The target is 6-pyruvoyl tetrahydrobiopterin synthase.

Target sequence: MYKLVSFVAVVVTVHGEVDPVTGMVMNLTDLKEYMEEAIMKPLDHKNLDLDVPYFADIVSTTENVAVYIWENLQKFLPVGVLYKVKVYETDNNIVVYKGE

Starting antibody Fv, numbered sequentially along its heavy (H:) and light (L:) chains: VH: EVQLQESGPSLVKPSQTLSLTCSVTGDSVTFGIWSWIRKFPGNKLEYMGYITANGNTRYHPSLKSRISITRDTSKNQYYLQLNSVTTEDTATYYCARWNGKYWGQGTSVTVSS VL: DIVLTQSPATLSVTPGDSVSLSCRASQSVYDRLHWYQQKSHESPRLLIKYATESISGIPSRFSGSGSGTDFTLSINSVETEDFGMYFCQQSYSDIPTFGGGTKLEIK

Backbone model:
Amino acid sequence: MYKLVSFVAVVVTVHGEVDPVTGMVMNLTDLKEYMEEAIMKPLDHKNLDLDVPYFADIVSTTENVAVYIWENLQKFLPVGVLYKVKVYETDNNIVVYKGE
Amino acid sequence: EVQLQESGPSLVKPSQTLSLTCSVTGDSVTFGIWSWIRKFPGNKLEYMGYITANGNTRYHPSLKSRISITRDTSKNQYYLQLNSVTTEDTATYYCARWNGKYWGQGTSVTVSS
Amino acid sequence: DIVLTQSPATLSVTPGDSVSLSCRASQSVYDRLHWYQQKSHESPRLLIKYATESISGIPSRFSGSGSGTDFTLSINSVETEDFGMYFCQQSYSDIPTFGGGTKLEIK
């Protein structure tokens, strides 16, 4: 038995030294591209159990989605830059993951 | 504008180590995933491996015993090292960004006595 | 290893013809299938990502379809600049693989 999961929003928090020229931890255009590749392309408007390979063998709970997003984003970000992934399944059903 | 440029020898003798450099401008190698891909005579493409932003590497299983991908973030470069080459390693070598949109121009490498 | 089998190996057409190129995977790659063009003396050029998604700057005559194991690249009204090699690539496995290619040549 498998479950279809949809999300209202995903919030990604990064941290690190602020670039003195830009005033930012990292280039926002680049972060948007990483989120597109790590979150939107694999997950947005997808049937997680049928269309996402990771969830062929792993239950697609909101907690496991947060872990998936974390692991995918880590491929694009230096160690220590990714701080938190927050997944809103509904406005009241929220999972926070910090790499436990 | 993201740009990648391969550099290194065009001729390597069998049993030696092939060493190539990819110089990156317009993006930082500390972010994203950076790949090496080669095209053999006969137009066959092989994804050799990649290095992630964490510095972790993944290699094609057939190359795992003799391939190394590394980077120098201060120079914004990443590198391919392929040990114990044979004539079957003759190919055009490309560095490429993870999203498939940015490739170097390619560098032709011949392995010959 | 996920093997991608491209057919036909060579496709000879006249400019203006519409063509379809096939890529079949040895196991499901879901929508993790991408199409590249490579002309002589050039680097590969991404045409379609995730089976069906268009790429900015690529002519609309290129379109992709399929999922799972069977994928098609369609070129509506081939132009003279379209001749060259076409490769599919899957990104489902940890190390991507490429198909053997289809050569599109002038008849």
């Amino acid at each position: 038995m498998y479950k279809l999961v949809s999300f209202v929003a995903v919030v990604v928090t990064v941290h690190g030294e602020v670039d003195p020229v830009t005033g930012m931890v990292m280039n926002l255009t680049d972060l948007k591209e990483y989120m597109e590749e790590a979150i939107m392309k694999p997950l947005d408007h997808k049937n997680l159990d049928l269309d996402v390979p990771y969830f062929a063998d792993i239950v697609s709970t909101t907690e496991n989605v947060a872990v998936y997003i974390w692991e995918n984003l880590q491929k694009f970000l230096p160690v220590g830059v990714l701080y938190k992934v927050k997944v809103y399944e509904t406005d009241n059903n929220i999972v926070v993951y910090k790499g436990e | 504008e993201v740009q990648l440029q391969e550099s290194g020898p065009s001729l390597v003798k069998p049993s030696q180590t092939l060493s190539l450099t990819c110089s990156v401008t317009g993006d930082s190698v500390t972010f994203g995933i950076w790949s090496w891909i080669r095209k053999f005579p006969g137009n066959k493409l092989e994804y050799m491996g990649y290095i992630t932003a964490n510095g972790n590497t993944r290699y094609h299983p057939s190359l795992k015993s003799r391939i190394s991908i590394t980077r120098d973030t201060s120079k914004n470069q990443y590198y391919l090292q392929l040990n114990s080459v044979t004539t079957e390693d003759t190919a055009t070598y490309y560095c490429a960004r993870w999203n498939g949109k940015y490739w170097g121009q390619g560098t032709s490498v011949t392995v010959s006595s | 290893d996920i093997v991608l089998t491209q057919s036909p190996a060579t496709l000879s057409v006249t400019p203006g013809d519409s063509v379809s190129l096939s890529c079949r995977a040895s196991q499901s790659v879901y929508d993790r299938l991408h199409w590249y063009q490579q002309k002589s003396h050039e680097s590969p050029r991404l045409l379609i990502k995730y089976a069906t998604e268009s790429i900015s700057g690529i002519p609309s005559r290129f379109s992709g379809s399929g999922s799972g194991t069977d994928f098609t690249l369609s070129i509506n009204s081939v132009e003279t600049e379209d001749f060259g090699m076409y490769f599919c690539q899957q990104s489902y496995s940890d190390i991507p693989t490429f198909g053997g290619g289809t050569k599109l040549e002038i008849k």

All structures and outcomes here are model predictions, and none is an experimental measurement.

The first mutant carries H:N54->D in CDR-H2, where the asparagine hydrogen-bonds to the backbone of the target's Q74 (target residues take no prefix). The replacement is expected to help, and the mutant becomes the parent, the best design so far and the base for further changes. Aspartate keeps the size of asparagine, adds a negative charge and rests against Q74 without the hydrogen bond. That bond appears dispensable, but the contacts do not explain the gain.

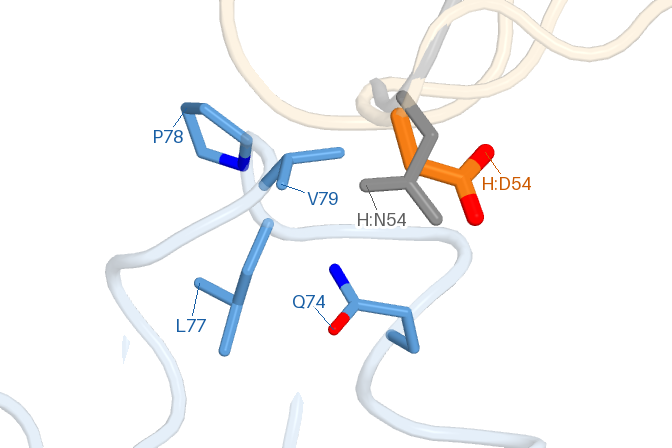
H:N54->D beside Q74, L77, P78 and V79, with the old side chain gray, the new one orange and target residues blue. Only one of the repeated predictions is pictured each time, with dashes for its possible hydrogen bonds; the text goes by what most predictions agree on, which may be fewer bonds.

L:Y30->V replaces a CDR-L1 tyrosine that lies against D51 and P53. This mutant is superior by the score and takes over as parent. Valine touches K46 and D51, while L:Y50 gains packing against E37 and L:E53 loses its packing against K41. A compact, branched side chain may let the light chain settle more comfortably here.

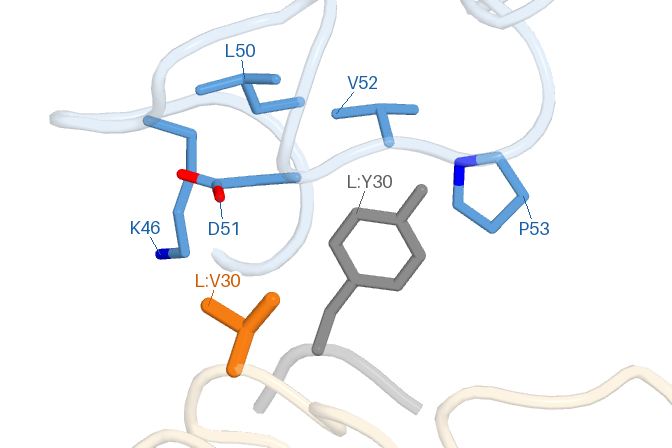
L:Y30->V with the target's K46, L50, D51, V52 and P53.

In CDR-H2, H:T52->S removes a methyl group from a threonine that sits against K75. The score is about level, so the parent stays. Serine still reaches K75, which suggests that the methyl adds little. A salt bridge also appears between L:D94 and K75, with no net benefit.

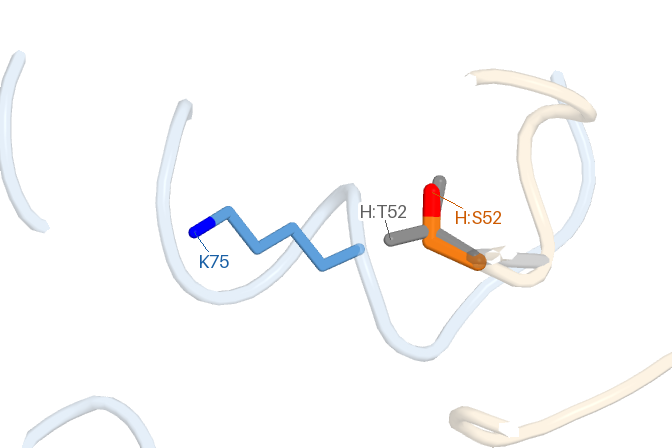
H:T52->S next to the target's K75.

L:T52->S makes the same change in CDR-L2, at a threonine with no stable target contact. It is expected neither to help nor to hurt, and is not kept. Serine makes no lasting contact either, so the interface probably has little to register.

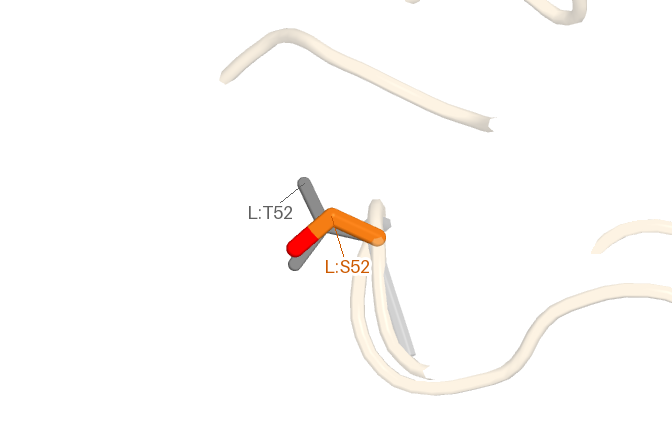
L:T52->S, with no target residue near enough to be drawn.

The next mutant combines H:A53->P, H:R97->K and L:D31->L. In the parent, H:A53 makes a backbone-to-backbone hydrogen bond with K75 and nestles against F76, L77 and P78. H:R97 forms a salt bridge with E33, and L:D31 forms one with K46. The combination is expected to hurt badly and is discarded. The model cannot place this antibody reliably, so there are no new contacts to read. Proline has no backbone NH to donate and restricts the loop, lysine is shorter than arginine, and leucine cannot pair with a charge. Any of these could contribute.

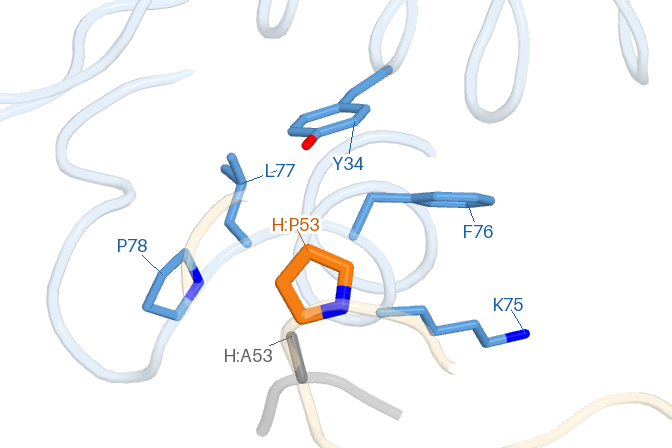
The site of H:A53->P, with Y34, K75, F76, L77 and P78 of the target.

H:N99->D alters a CDR-H3 asparagine that hydrogen-bonds to E33. The mutant roughly ties with the parent and is set aside. Aspartate holds no stable contact, as one might expect of an acid near a glutamate. The salt bridge from H:R97 to E33 and the packing of L:Y50 against E37 also go, while L:R32 gains a salt bridge with E37. The losses and the gain may cancel.

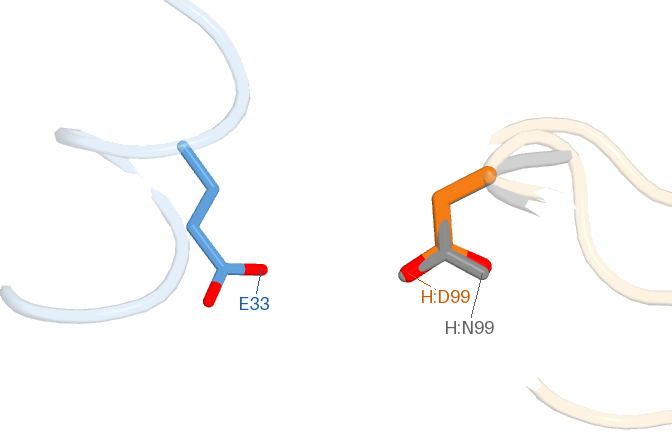
H:N99->D near the target's E33.

Now H:N99->D is joined by L:S91->T and L:P96->D. The asparagine hydrogen-bonds to E33, whereas neither CDR-L3 residue has a steady hold on the target. By the score this mutant is superior, and all three replacements pass into the new parent. None of the new side chains makes a persistent target contact, and the salt bridge from H:R97 to E33 is lost again. Since H:N99->D was neutral alone, the gain presumably needs one or both light-chain replacements, perhaps acting through loop shape. The contacts leave the mechanism open.

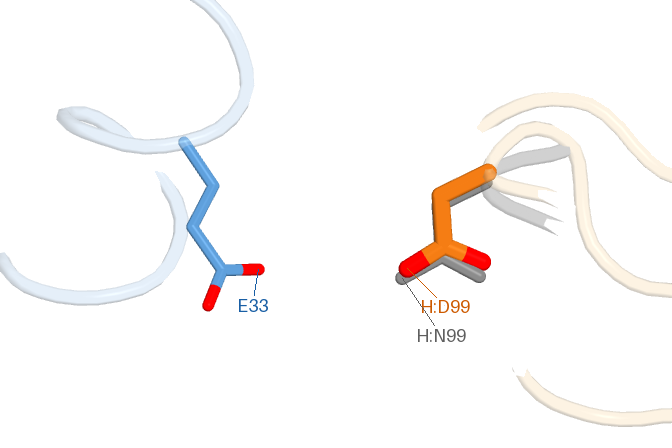
H:N99->D, one of this mutant's three replacements, with the target's E33.

H:D54->Y puts an aromatic ring in place of the aspartate resting on Q74. The result is far inferior by the score, and the aspartate stays. Tyrosine spreads over Q74, L77, P78 and V79 and hydrogen-bonds to the backbone of P78, while H:T30 loses touch with P78 and H:D27 moves away from the like-charged D30. The ring may be displacing the neighbouring CDR-H1 loop. Note that extra contacts at one residue need not improve the whole interface.

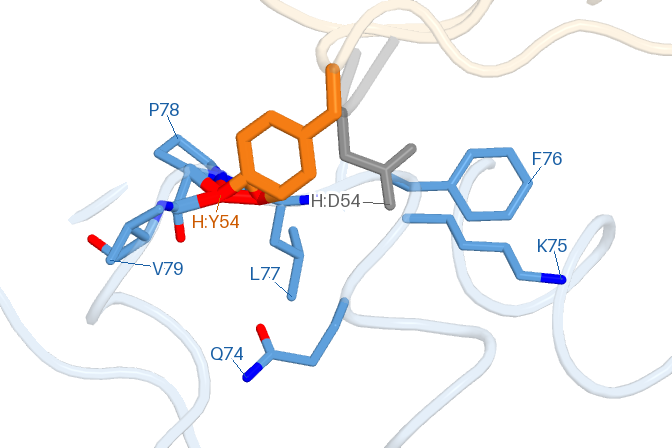
H:D54->Y along the target's Q74 to V79, with the old binder laid onto the new pose.

Consider H:D54->G, L:V30->F and L:Y50->R together. The aspartate touches Q74, the valine touches K46 and D51, and the CDR-L2 tyrosine hydrogen-bonds to E37 while lying against K41. This set is expected to hurt greatly and is dropped. Glycine only grazes L77, and both H:T30 and H:A53 let go of P78. Phenylalanine keeps the valine's partners. Arginine trades the E37 bond for a salt bridge with E36, but brings its positive charge up against K41. A further salt bridge joins H:K101 to E33. Charge repulsion and looser packing at P78 are both plausible causes, and this mutant cannot separate them.

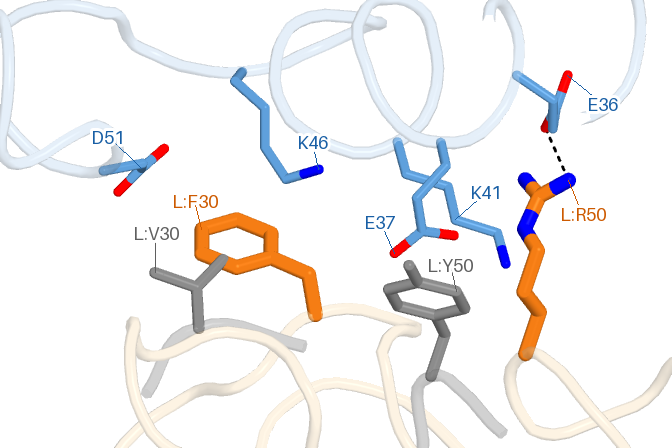
L:Y50->R and L:V30->F with the target's E36, E37, K41, K46 and D51.

Another mutant brings together H:G32->I, H:A53->I and L:D31->Y. H:G32 and H:A53 hydrogen-bond backbone to backbone with F76 and K75 respectively, the alanine also touches F76, L77 and P78, and L:D31 pairs with K46. The score marks the mutant as much inferior, so the parent stands. No dependable pose emerges. Bulky isoleucines could keep the backbones from meeting, and tyrosine gives up the charge that suits K46, though no single replacement can be blamed.

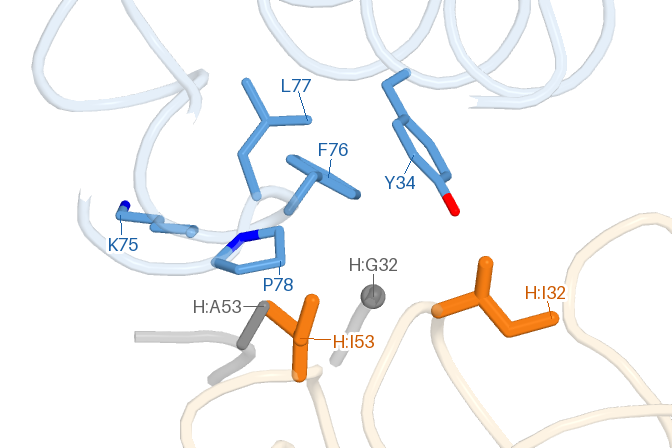
The sites of H:A53->I and H:G32->I, with the target's Y34, K75, F76, L77 and P78.

H:F31->D replaces the CDR-H1 phenylalanine that sits among M26, Y34, L77 and P78. This one change is expected to hurt severely and is not kept. The model again finds no convincing placement. The patch is largely hydrophobic, so aspartate probably both sacrifices the ring's packing and introduces a charge that is costly to bury.

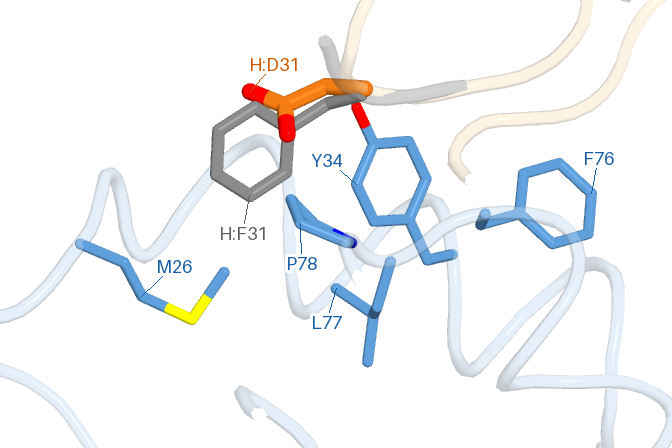
The site of H:F31->D amid the target's M26, Y34, F76, L77 and P78.

H:F31->L comes with H:R97->N and L:V30->E. In the parent, the phenylalanine covers that same patch, the arginine only brushes E33, and the valine meets K46 and D51. The mutant is far inferior by the score and is abandoned. Leucine reaches M26 and P78 but misses Y34 and L77, and asparagine has no stable partner. Glutamate takes over the salt bridge with K46, while L:D31 switches to K41. H:T30 also loses P78, and L:Y92 loses P53. Incomplete filling of the patch would fit the aspartate result, but the other replacements may share the responsibility.

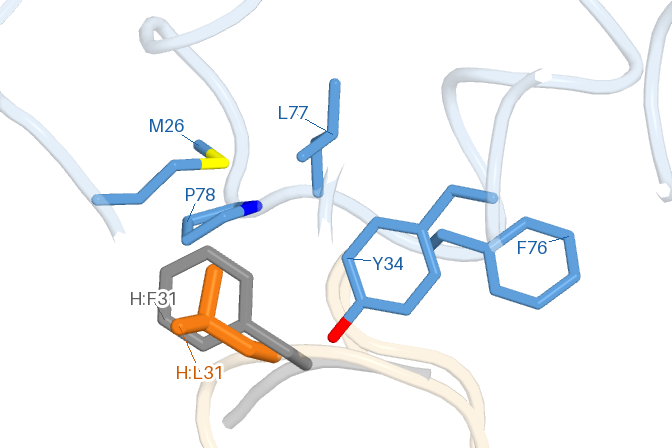
H:F31->L with the target's M26, Y34, F76, L77 and P78.

H:T52->Q lengthens the side chain that lies against K75. The score hardly moves, and threonine is retained. Glutamine touches K75 just as threonine and serine do, so this position seems to accept polar side chains of different lengths.

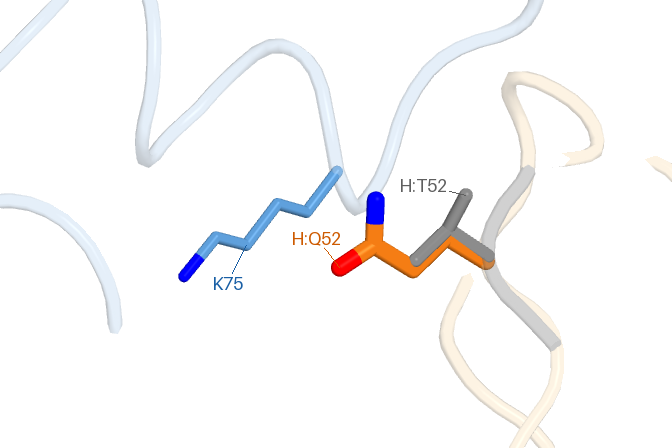
H:T52->Q beside the target's K75.

In CDR-H3, H:W98->H shrinks a tryptophan that packs against Y34, E37 and F76. The replacement is expected to hurt a great deal, and the parent is unchanged. The antibody adopts a different pose, in which histidine touches E37 and hydrogen-bonds to it and to E33, but leaves Y34 and F76. The broad indole ring probably anchors the antibody on these aromatic residues in a way the new polar bonds cannot.

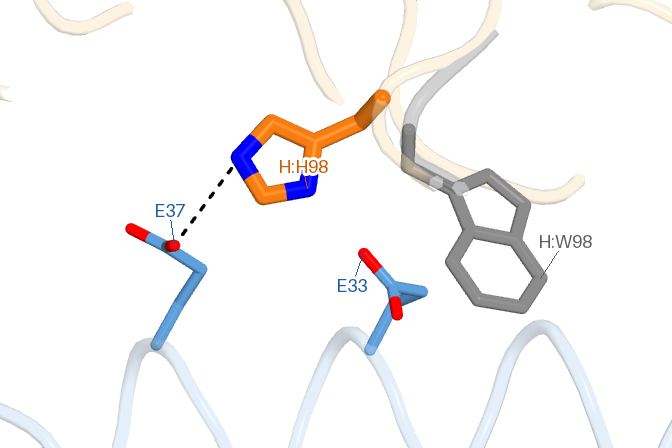
H:W98->H with the target's E33 and E37, the old binder laid onto the new pose.

L:Y50->L exchanges the tyrosine that hydrogen-bonds to E37 and leans on K41. By the score the mutant is greatly inferior, and it is not adopted. Leucine still meets K41 but cannot bond to E37. The salt bridge from L:E53 to K41 disappears, L:K49 comes near the like-charged K41, and H:D27 moves away from D30. Arginine here also lost the E37 bond, which suggests that tyrosine suits the site by serving E37 and K41 at once.

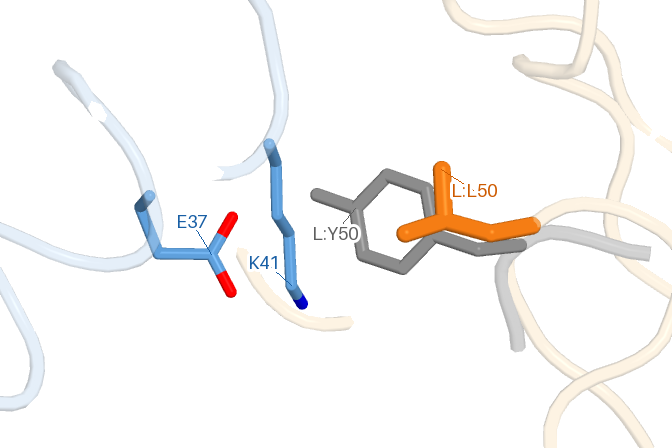
L:Y50->L with the target's E37 and K41.

The best design overall carries H:N54->D, H:N99->D, L:Y30->V, L:S91->T and L:P96->D. It is far superior to the start by the score, and its interface is predicted with confidence.

Final sequence: VH: EVQLQESGPSLVKPSQTLSLTCSVTGDSVTFGIWSWIRKFPGNKLEYMGYITADGNTRYHPSLKSRISITRDTSKNQYYLQLNSVTTEDTATYYCARWDGKYWGQGTSVTVSS VL: DIVLTQSPATLSVTPGDSVSLSCRASQSVVDRLHWYQQKSHESPRLLIKYATESISGIPSRFSGSGSGTDFTLSINSVETEDFGMYFCQQTYSDIDTFGGGTKLEIK

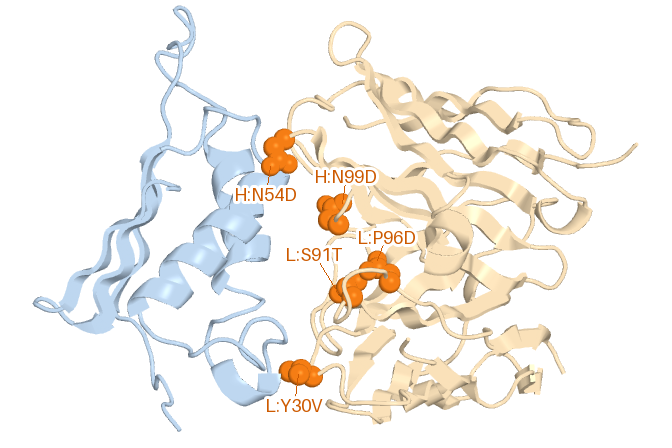
The whole final complex, with the target pale blue, the binder pale orange and the side chains that differ from the start as orange spheres.

For this target, the predictions favor large aromatic side chains at three positions: phenylalanine at H:31 on the patch of M26, Y34, L77 and P78, tryptophan at H:98 against Y34, E37 and F76, and tyrosine at L:50 bridging E37 and K41. Small residues at H:32 and H:53 appear to let the backbone pair with F76 and K75, although these were changed only in combinations. Aspartate is preferred at H:54 and valine at L:30, while H:52 tolerates serine, threonine or glutamine. H:D99, L:T91 and L:D96 are favored as a set, despite having no steady target contact.

The modelled interface also matches charges, with L:D31 on K46, L:R32 on E37 and L:E53 on K41, whereas the salt bridge to E33 seems expendable. The predictions argue against an acid in the hydrophobic patch, a bulky ring at H:54, and giving up aromatic packing for extra hydrogen bonds or salt bridges.